# Substitutions in a minibinder against a bacterial isomerase

An arginine on a loop of the target, 2-hydroxychromene-2-carboxylate isomerase from Burkholderiales, met both interface helices of the starting 92-residue minibinder and the loop between them. All structures and outcomes here were computed, and nothing was measured.

Target: MSGSLDFFYYFGSTYTYLSVMRIEQFEASTGITVKWRPFHVGAVLTEHPFLGKDAKTRYMWRDIERRAARHGLDWNGIPPYPIDRSTLPGRIAVLAEADGWGADFTKAAYRAWFLQHQDIWEPAILHDLLQDLGQNAAAIIAGADAQDARQAFIANTEMAKQAGVIGAPSFVWNGEVFWGDDRMEEAFEWAQSHGAMPTQDPLLLGSTGRQGDLRMPAA

Starting binder: GDEVTIEQDENSAVARAGDVSVRVTADPASGTATVEIEAPDVDPETVEKLREYAERFVEAVLKAAGSNPAVREYRPADLAEFILDMLQYMSR

Here is the predicted structure of the unmutated complex.
Amino acid sequence: MSGSLDFFYYFGSTYTYLSVMRIEQFEASTGITVKWRPFHVGAVLTEHPFLGKDAKTRYMWRDIERRAARHGLDWNGIPPYPIDRSTLPGRIAVLAEADGWGADFTKAAYRAWFLQHQDIWEPAILHDLLQDLGQNAAAIIAGADAQDARQAFIANTEMAKQAGVIGAPSFVWNGEVFWGDDRMEEAFEWAQSHGAMPTQDPLLLGSTGRQGDLRMPAA
Amino acid sequence: GDEVTIEQDENSAVARAGDVSVRVTADPASGTATVEIEAPDVDPETVEKLREYAERFVEAVLKAAGSNPAVREYRPADLAEFILDMLQYMSR
């Protein structure tokens, strides 16, 4: 059975910038289709990974800067953080993904946040981003408040929980979970090696991974 | 699911869905916040952990908003709804 690689991400996740800007090159080179799944990372966290941890946060920003340079990605200094305070960008992204431009919206939002230091949780900023993408911004923002968009966002969050996602960004293929931008290439390699084989026992996957390594999750 | 309702005034907001409610009271000038949660079907220790997490999170957002000219408006209602949404997933 051919499937898609589920890319679970959260607007507000910092390392997710690296994945958002890189994932499509792996989609193109491997032929593995990516499904963009914004979700509410708060549903899988018990504490914020960086809040109140000044040294860890300074390390995170320097690490992201180094990684951006390594991957040839733009970097324009530390963006405003933390300022995520609503699920509106994620609900818009669900609508965009249903219409085939979820990647375009997500990249535009992350460029605005990381490179232009804009507040992408402000509806007026999202309005401008949507207009620049050629969309009917007012209609889409109003549609993001409707129950259909809310339920689709909830469904992604439930899928993340059921899959065992523990942070953002995460990549899931047939029940196998890869957590962190530094696991993205491994996720695509896994999908290529397991493309037609349904996975029924996620616990066997844990016996092949590294345990105890601390990741720097973005959310 | 239950319909979400929001009631707000100048510095506070309450988001409700069914028996669950979240109140955020915030002062952007001082960067302080109080979060109150009513979730009768959720274990009280879990509610208290979430309340503490939500309160620290709101205070971090207020601090970042106060020091960042990119943030033009801060709405306690957005945060109350954001936290309520998180609790809805946990109560399922």

Each mutant was compared with its parent, the best binder up to that point.

## Lysine in place of Arg75

Lysine in place of Arg75, in the binder's connecting loop, left the modelled interaction about the same and was not kept. The arginine had paired with target Glu122 while lying near the like-charged Arg85. Lysine made no steady contact, so losing attraction and repulsion together may have evened out.

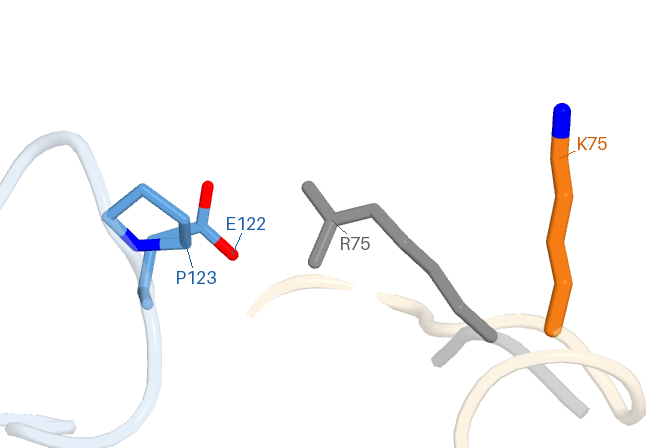
Lysine (orange) in place of Arg75 (gray), with target Glu122 and Pro123 (blue). Throughout, dashed lines are the polar contacts of just the one model drawn; some don't hold up in repeat predictions, and the text doesn't count them.

## Aspartate in place of Asn68, isoleucine in place of Val71

The modelled interaction weakened with aspartate at 68 and isoleucine at 71, so the parent stayed. These loop positions still lay against the same target residues, 68 on Pro80 and 71 on Ile83 and Asp119, leaving the loss unexplained.

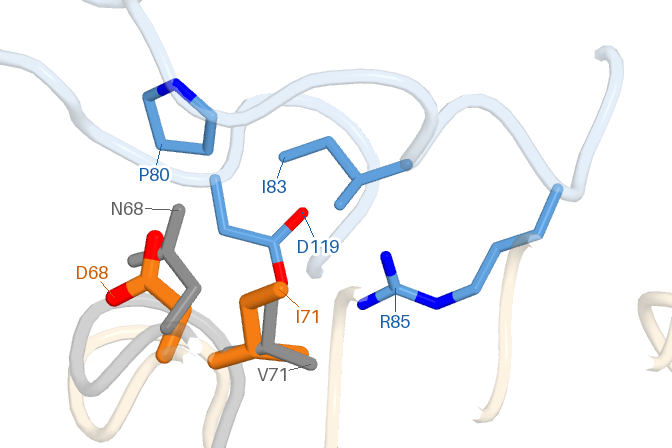
Aspartate at 68 and isoleucine at 71, with target Pro80, Ile83 and Asp119.

## Tyrosine in place of Phe57, asparagine in place of Ala70

Tyrosine at 57 and asparagine at 70 strengthened the modelled interaction, and this mutant became the parent. On the first helix, tyrosine preserved the ring's packing against target His48 and Asp84, reached Pro82, and hydrogen-bonded to Asp84's side chain and backbone. In the loop, asparagine bonded to the backbone of target His117, which alanine had only grazed. Either new polar group could have been responsible.

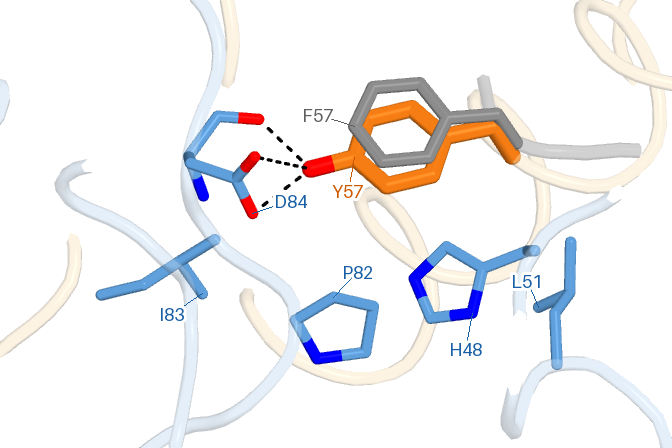
Tyrosine in place of Phe57, with target His48, Pro82 and Asp84.

## Tyrosine in place of Glu3, tryptophan in place of Arg56

With tyrosine at 3 and tryptophan at 56, the modelled interaction got weaker, and both were dropped. Arg56, on the first helix, had rested on target Leu51, which the bulkier indole scarcely reached. Near the binder's N-terminus, position 3 lost its faint contact with target Gln147.

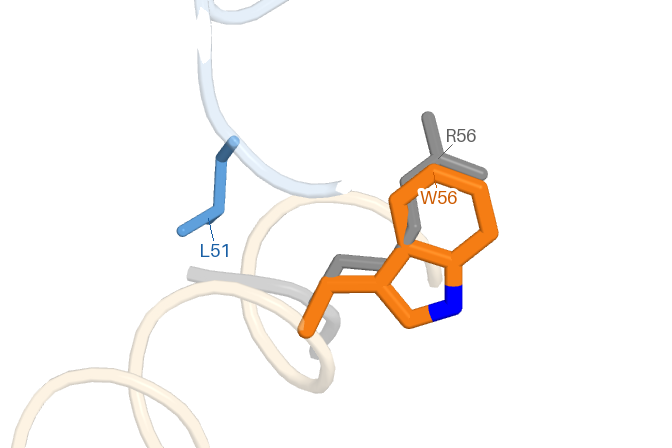
Tryptophan in place of Arg56, with target Leu51.

## Tyrosine in place of Leu79, leucine in place of Met90

Tyrosine at 79 and leucine at 90, both on the second helix, made little difference to the modelled interaction, and the parent stood. Tyrosine leaned on target Arg85 as Leu79 had, while position 90 gave up only a marginal contact with target Lys161.

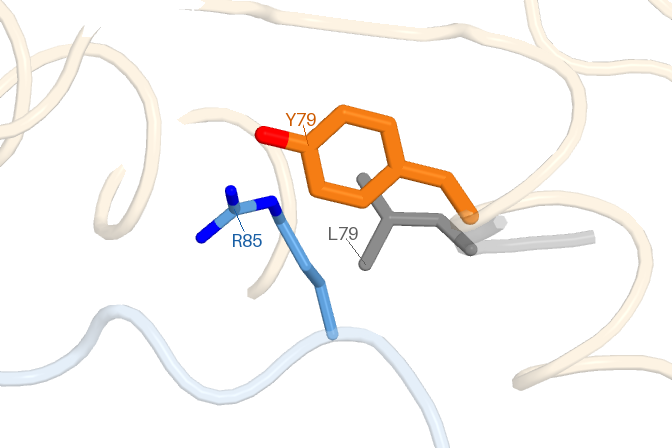
Tyrosine in place of Leu79, with target Arg85.

## Asparagine in place of Tyr57, aspartate in place of Met90

Pairing asparagine at 57 with aspartate at 90 weakened the modelled interaction, and neither was retained. The short amide lost tyrosine's packing and its hydrogen bonds to target Asp84. Aspartate gained a salt bridge with target Lys161, apparently too little compensation for the missing ring.

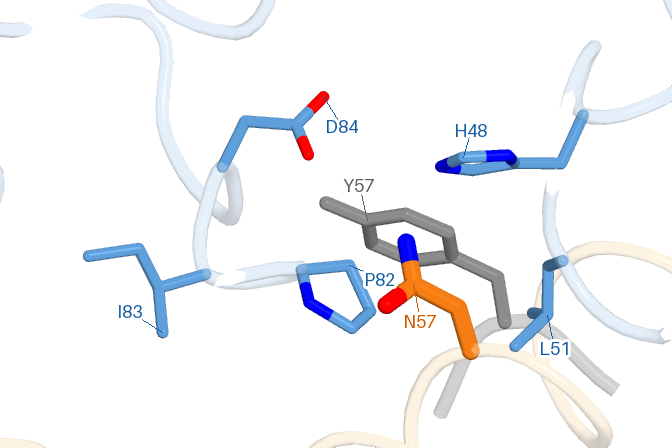
Asparagine in place of Tyr57, with target His48, Leu51 and Asp84.

## Arginine in place of Tyr53, leucine in place of Tyr89

The modelled interaction grew stronger with arginine at 53 and leucine at 89, and both were carried forward. Tyr53, on the first helix, had lain against target Glu47 and His48. Arginine, a long hydrogen-bond donor, instead engaged the backbone of target Gly42 and Leu45 and touched Thr46. On the second helix, leucine let go of target Ala43 but retained His40, Ile154 and Thr157, suggesting that this patch did not need a ring.

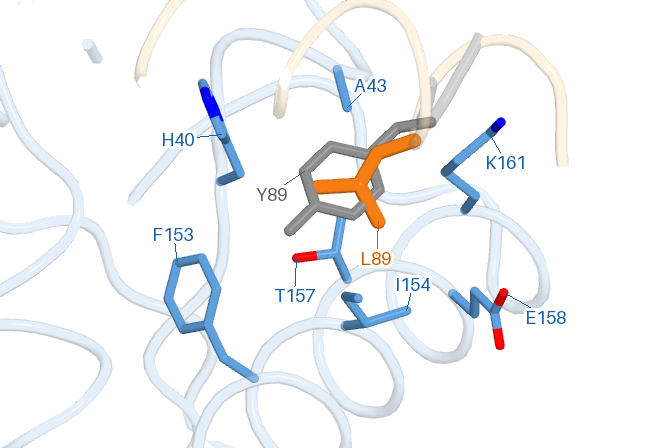
Leucine in place of Tyr89, with target His40, Ile154 and Thr157.

## Histidine in place of Asp78

Histidine in place of Asp78 made the modelled interaction much weaker and was discarded. The aspartate, on the second helix, had only brushed target Arg85. Histidine pressed against Arg85 and Ser86, the binder shifted, and its Tyr57 lost hold of target Asp84. The ring probably did not fit the original pose.

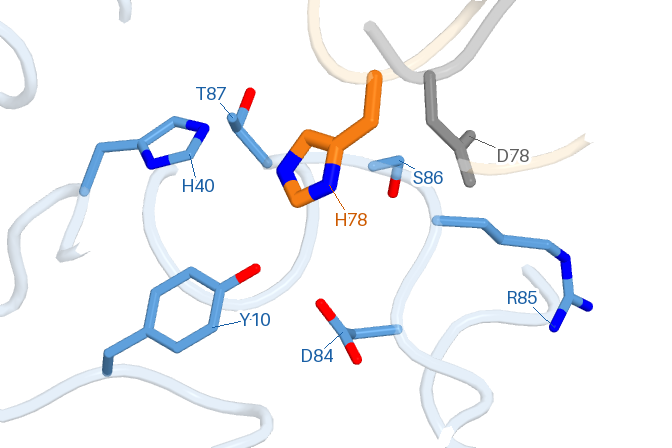
Histidine in place of Asp78, with the parent overlaid on the new pose and target Asp84, Arg85 and Ser86.

## Proline in place of Glu73

A weaker modelled interaction followed when proline replaced Glu73, so the parent remained. This loop residue had bonded to target Arg85 through its backbone. Proline, which restricts the backbone and lacks an amide hydrogen, lost that bond, and binder Tyr57 parted from target Asp84. Those costs seemingly outweighed removing a like charge near target Glu122.

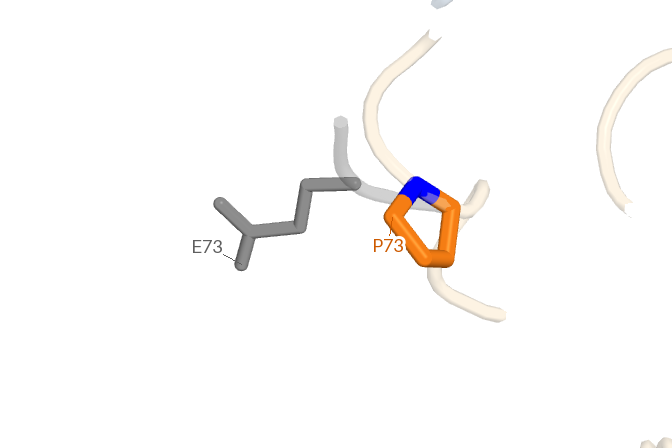
Proline in place of Glu73, with the parent overlaid on the new pose.

## Tryptophan in place of Phe82, tyrosine in place of Met86

Tryptophan at 82 with tyrosine at 86 sharply weakened the modelled interaction, and the pair was rejected. Position 82 lost target Tyr10 and Arg85, and both new rings lay against His40 and Gly42. Binder Asn70 also lost its bond to target His117. Enlarging residues a helical turn apart may have crowded this surface.

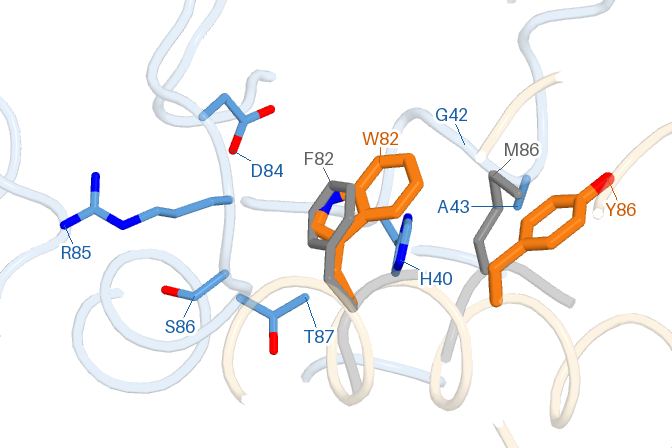
Tryptophan at 82 and tyrosine at 86, with target His40, Gly42 and Ala43.

## Histidine in place of Asp78, leucine in place of Gln88

Combining histidine at 78 with leucine at 88 left the modelled interaction far weaker, and the parent was unchanged. Histidine now touched target Ser86 and Trp121 and bonded to the Asp84 backbone, but the pose moved again and binder Tyr57 lost Asp84. Leucine, where glutamine had made no steady contact, merely skimmed target Ile154. Given its effect alone, histidine was the likely cause.

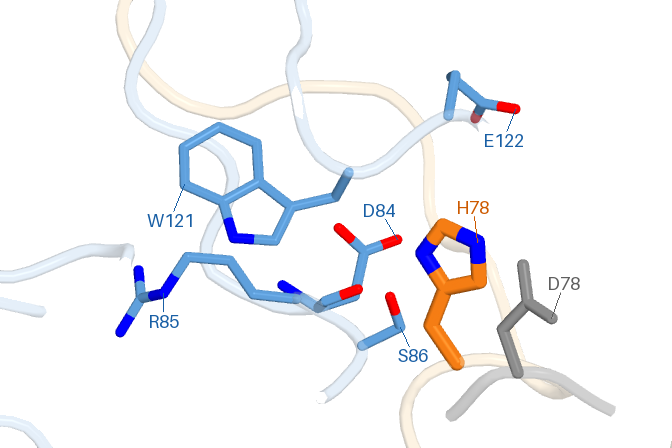
Histidine in place of Asp78, with target Asp84, Ser86 and Trp121.

## Proline in place of Asp85

Proline in place of Asp85 gave a stronger modelled interaction and a new parent. The aspartate had hovered at the edge of target His40, Thr87 and Arg150, whereas proline settled against His40 and Ile154. The binder's N-terminus also engaged target Gln147 and Arg150. Proline usually strains a helix, but its compact, nonpolar ring apparently suited this spot.

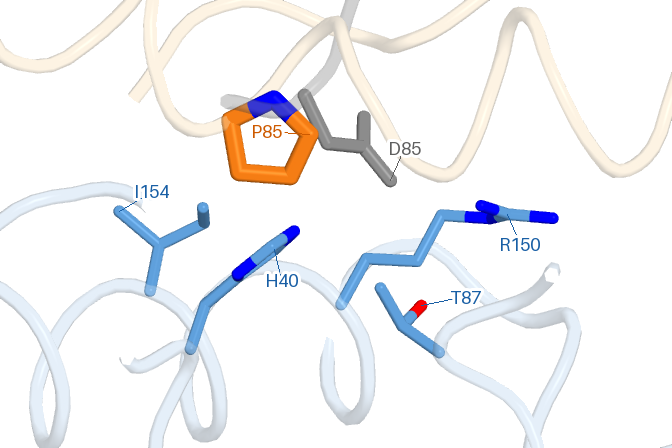
Proline in place of Asp85, with target His40, Thr87, Arg150 and Ile154.

## Methionine in place of Glu81

The modelled interaction became weaker with methionine in place of Glu81, so glutamate stayed. From the second helix, its carboxylate had formed salt bridges with target Arg91 and Arg150 and hydrogen bonds with Thr87. Uncharged methionine reproduced none of this and hardly reached Arg150.

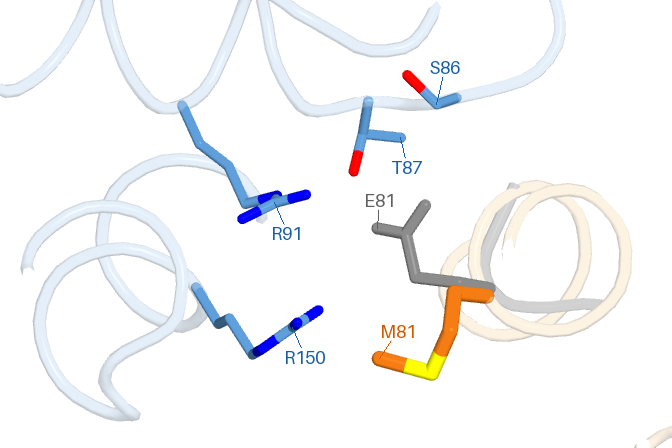
Methionine in place of Glu81, with target Thr87, Arg91 and Arg150.

## Glutamate in place of Leu79, tryptophan in place of Phe82

Glutamate at 79 with tryptophan at 82 strengthened the modelled interaction, and both were adopted. The indole kept phenylalanine's packing against target His40, Arg85 and Ser86 and hydrogen-bonded to Tyr10, which a phenyl ring could not do. Glutamate touched Arg85 more lightly than leucine had, though its charge was complementary. Tryptophan now had Met86 and Pro85 as binder neighbours, which may explain the contrast with its earlier showing, but it was never tested alone.

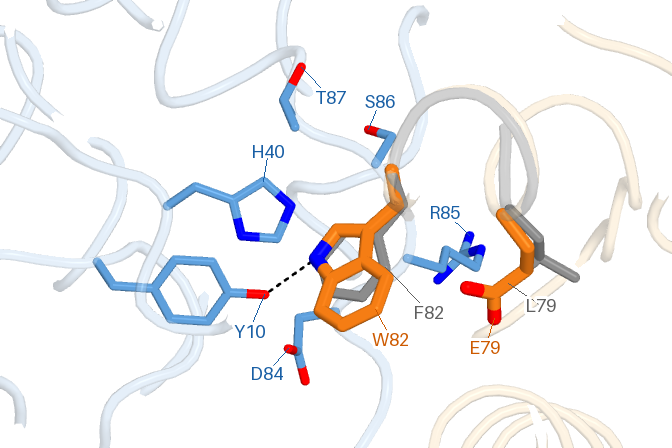
Glutamate at 79 and tryptophan at 82, with target Tyr10, His40 and Arg85.

## Histidine in place of Tyr57, glutamate in place of Pro85

With histidine at 57 and glutamate at 85, the modelled interaction weakened, and neither was kept. In this parent, Tyr57 rested only on target His48. Histidine traded that for Leu51 and hydrogen bonds to Asp84. Glutamate exchanged proline's packing for bonds to target Thr87 and Arg150, while binder Glu81 lost its hydrogen bonds to Thr87. The glutamates may have competed for the same partners.

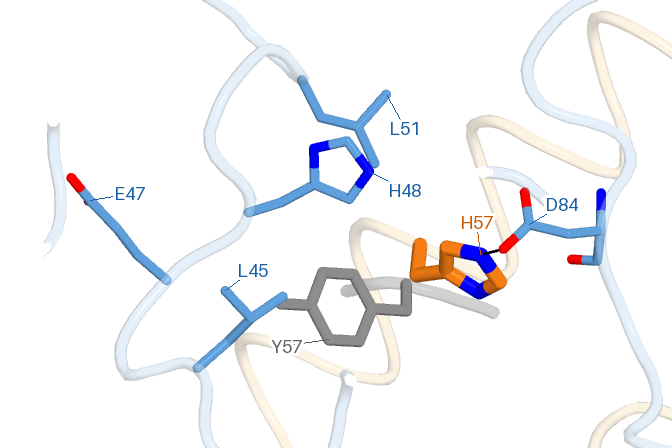
Histidine in place of Tyr57, with target His48, Leu51 and Asp84.

## The resulting binder

The best design carried Arg53, Tyr57, Asn70, Glu79, Trp82, Pro85 and Leu89, and its modelled interaction was far stronger than the starting binder's, with a confidently predicted interface.

Final binder: GDEVTIEQDENSAVARAGDVSVRVTADPASGTATVEIEAPDVDPETVEKLRERAERYVEAVLKAAGSNPNVREYRPADEAEWILPMLQLMSR

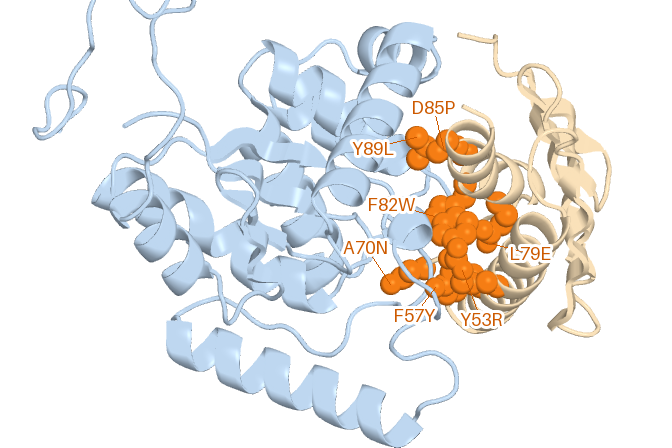
The final complex, with the target pale blue, the binder pale orange and the substituted side chains as orange spheres.

On the binder's second helix, the predictions favored glutamate at 81, facing target Arg91 and Arg150, and proline at 85, against His40 and Ile154. Single substitutions supported both. Evidence from pairs favored tryptophan at 82 alongside glutamate at 79, leucine at 89, tyrosine at 57, and side chains able to hydrogen-bond to the target backbone at 53 and 70.

The predictions went against histidine at 78, proline at 73, methionine at 81, and large rings at 82 and 86 together. New polar contacts were no guarantee of a stronger modelled interaction when established ones were lost along the way.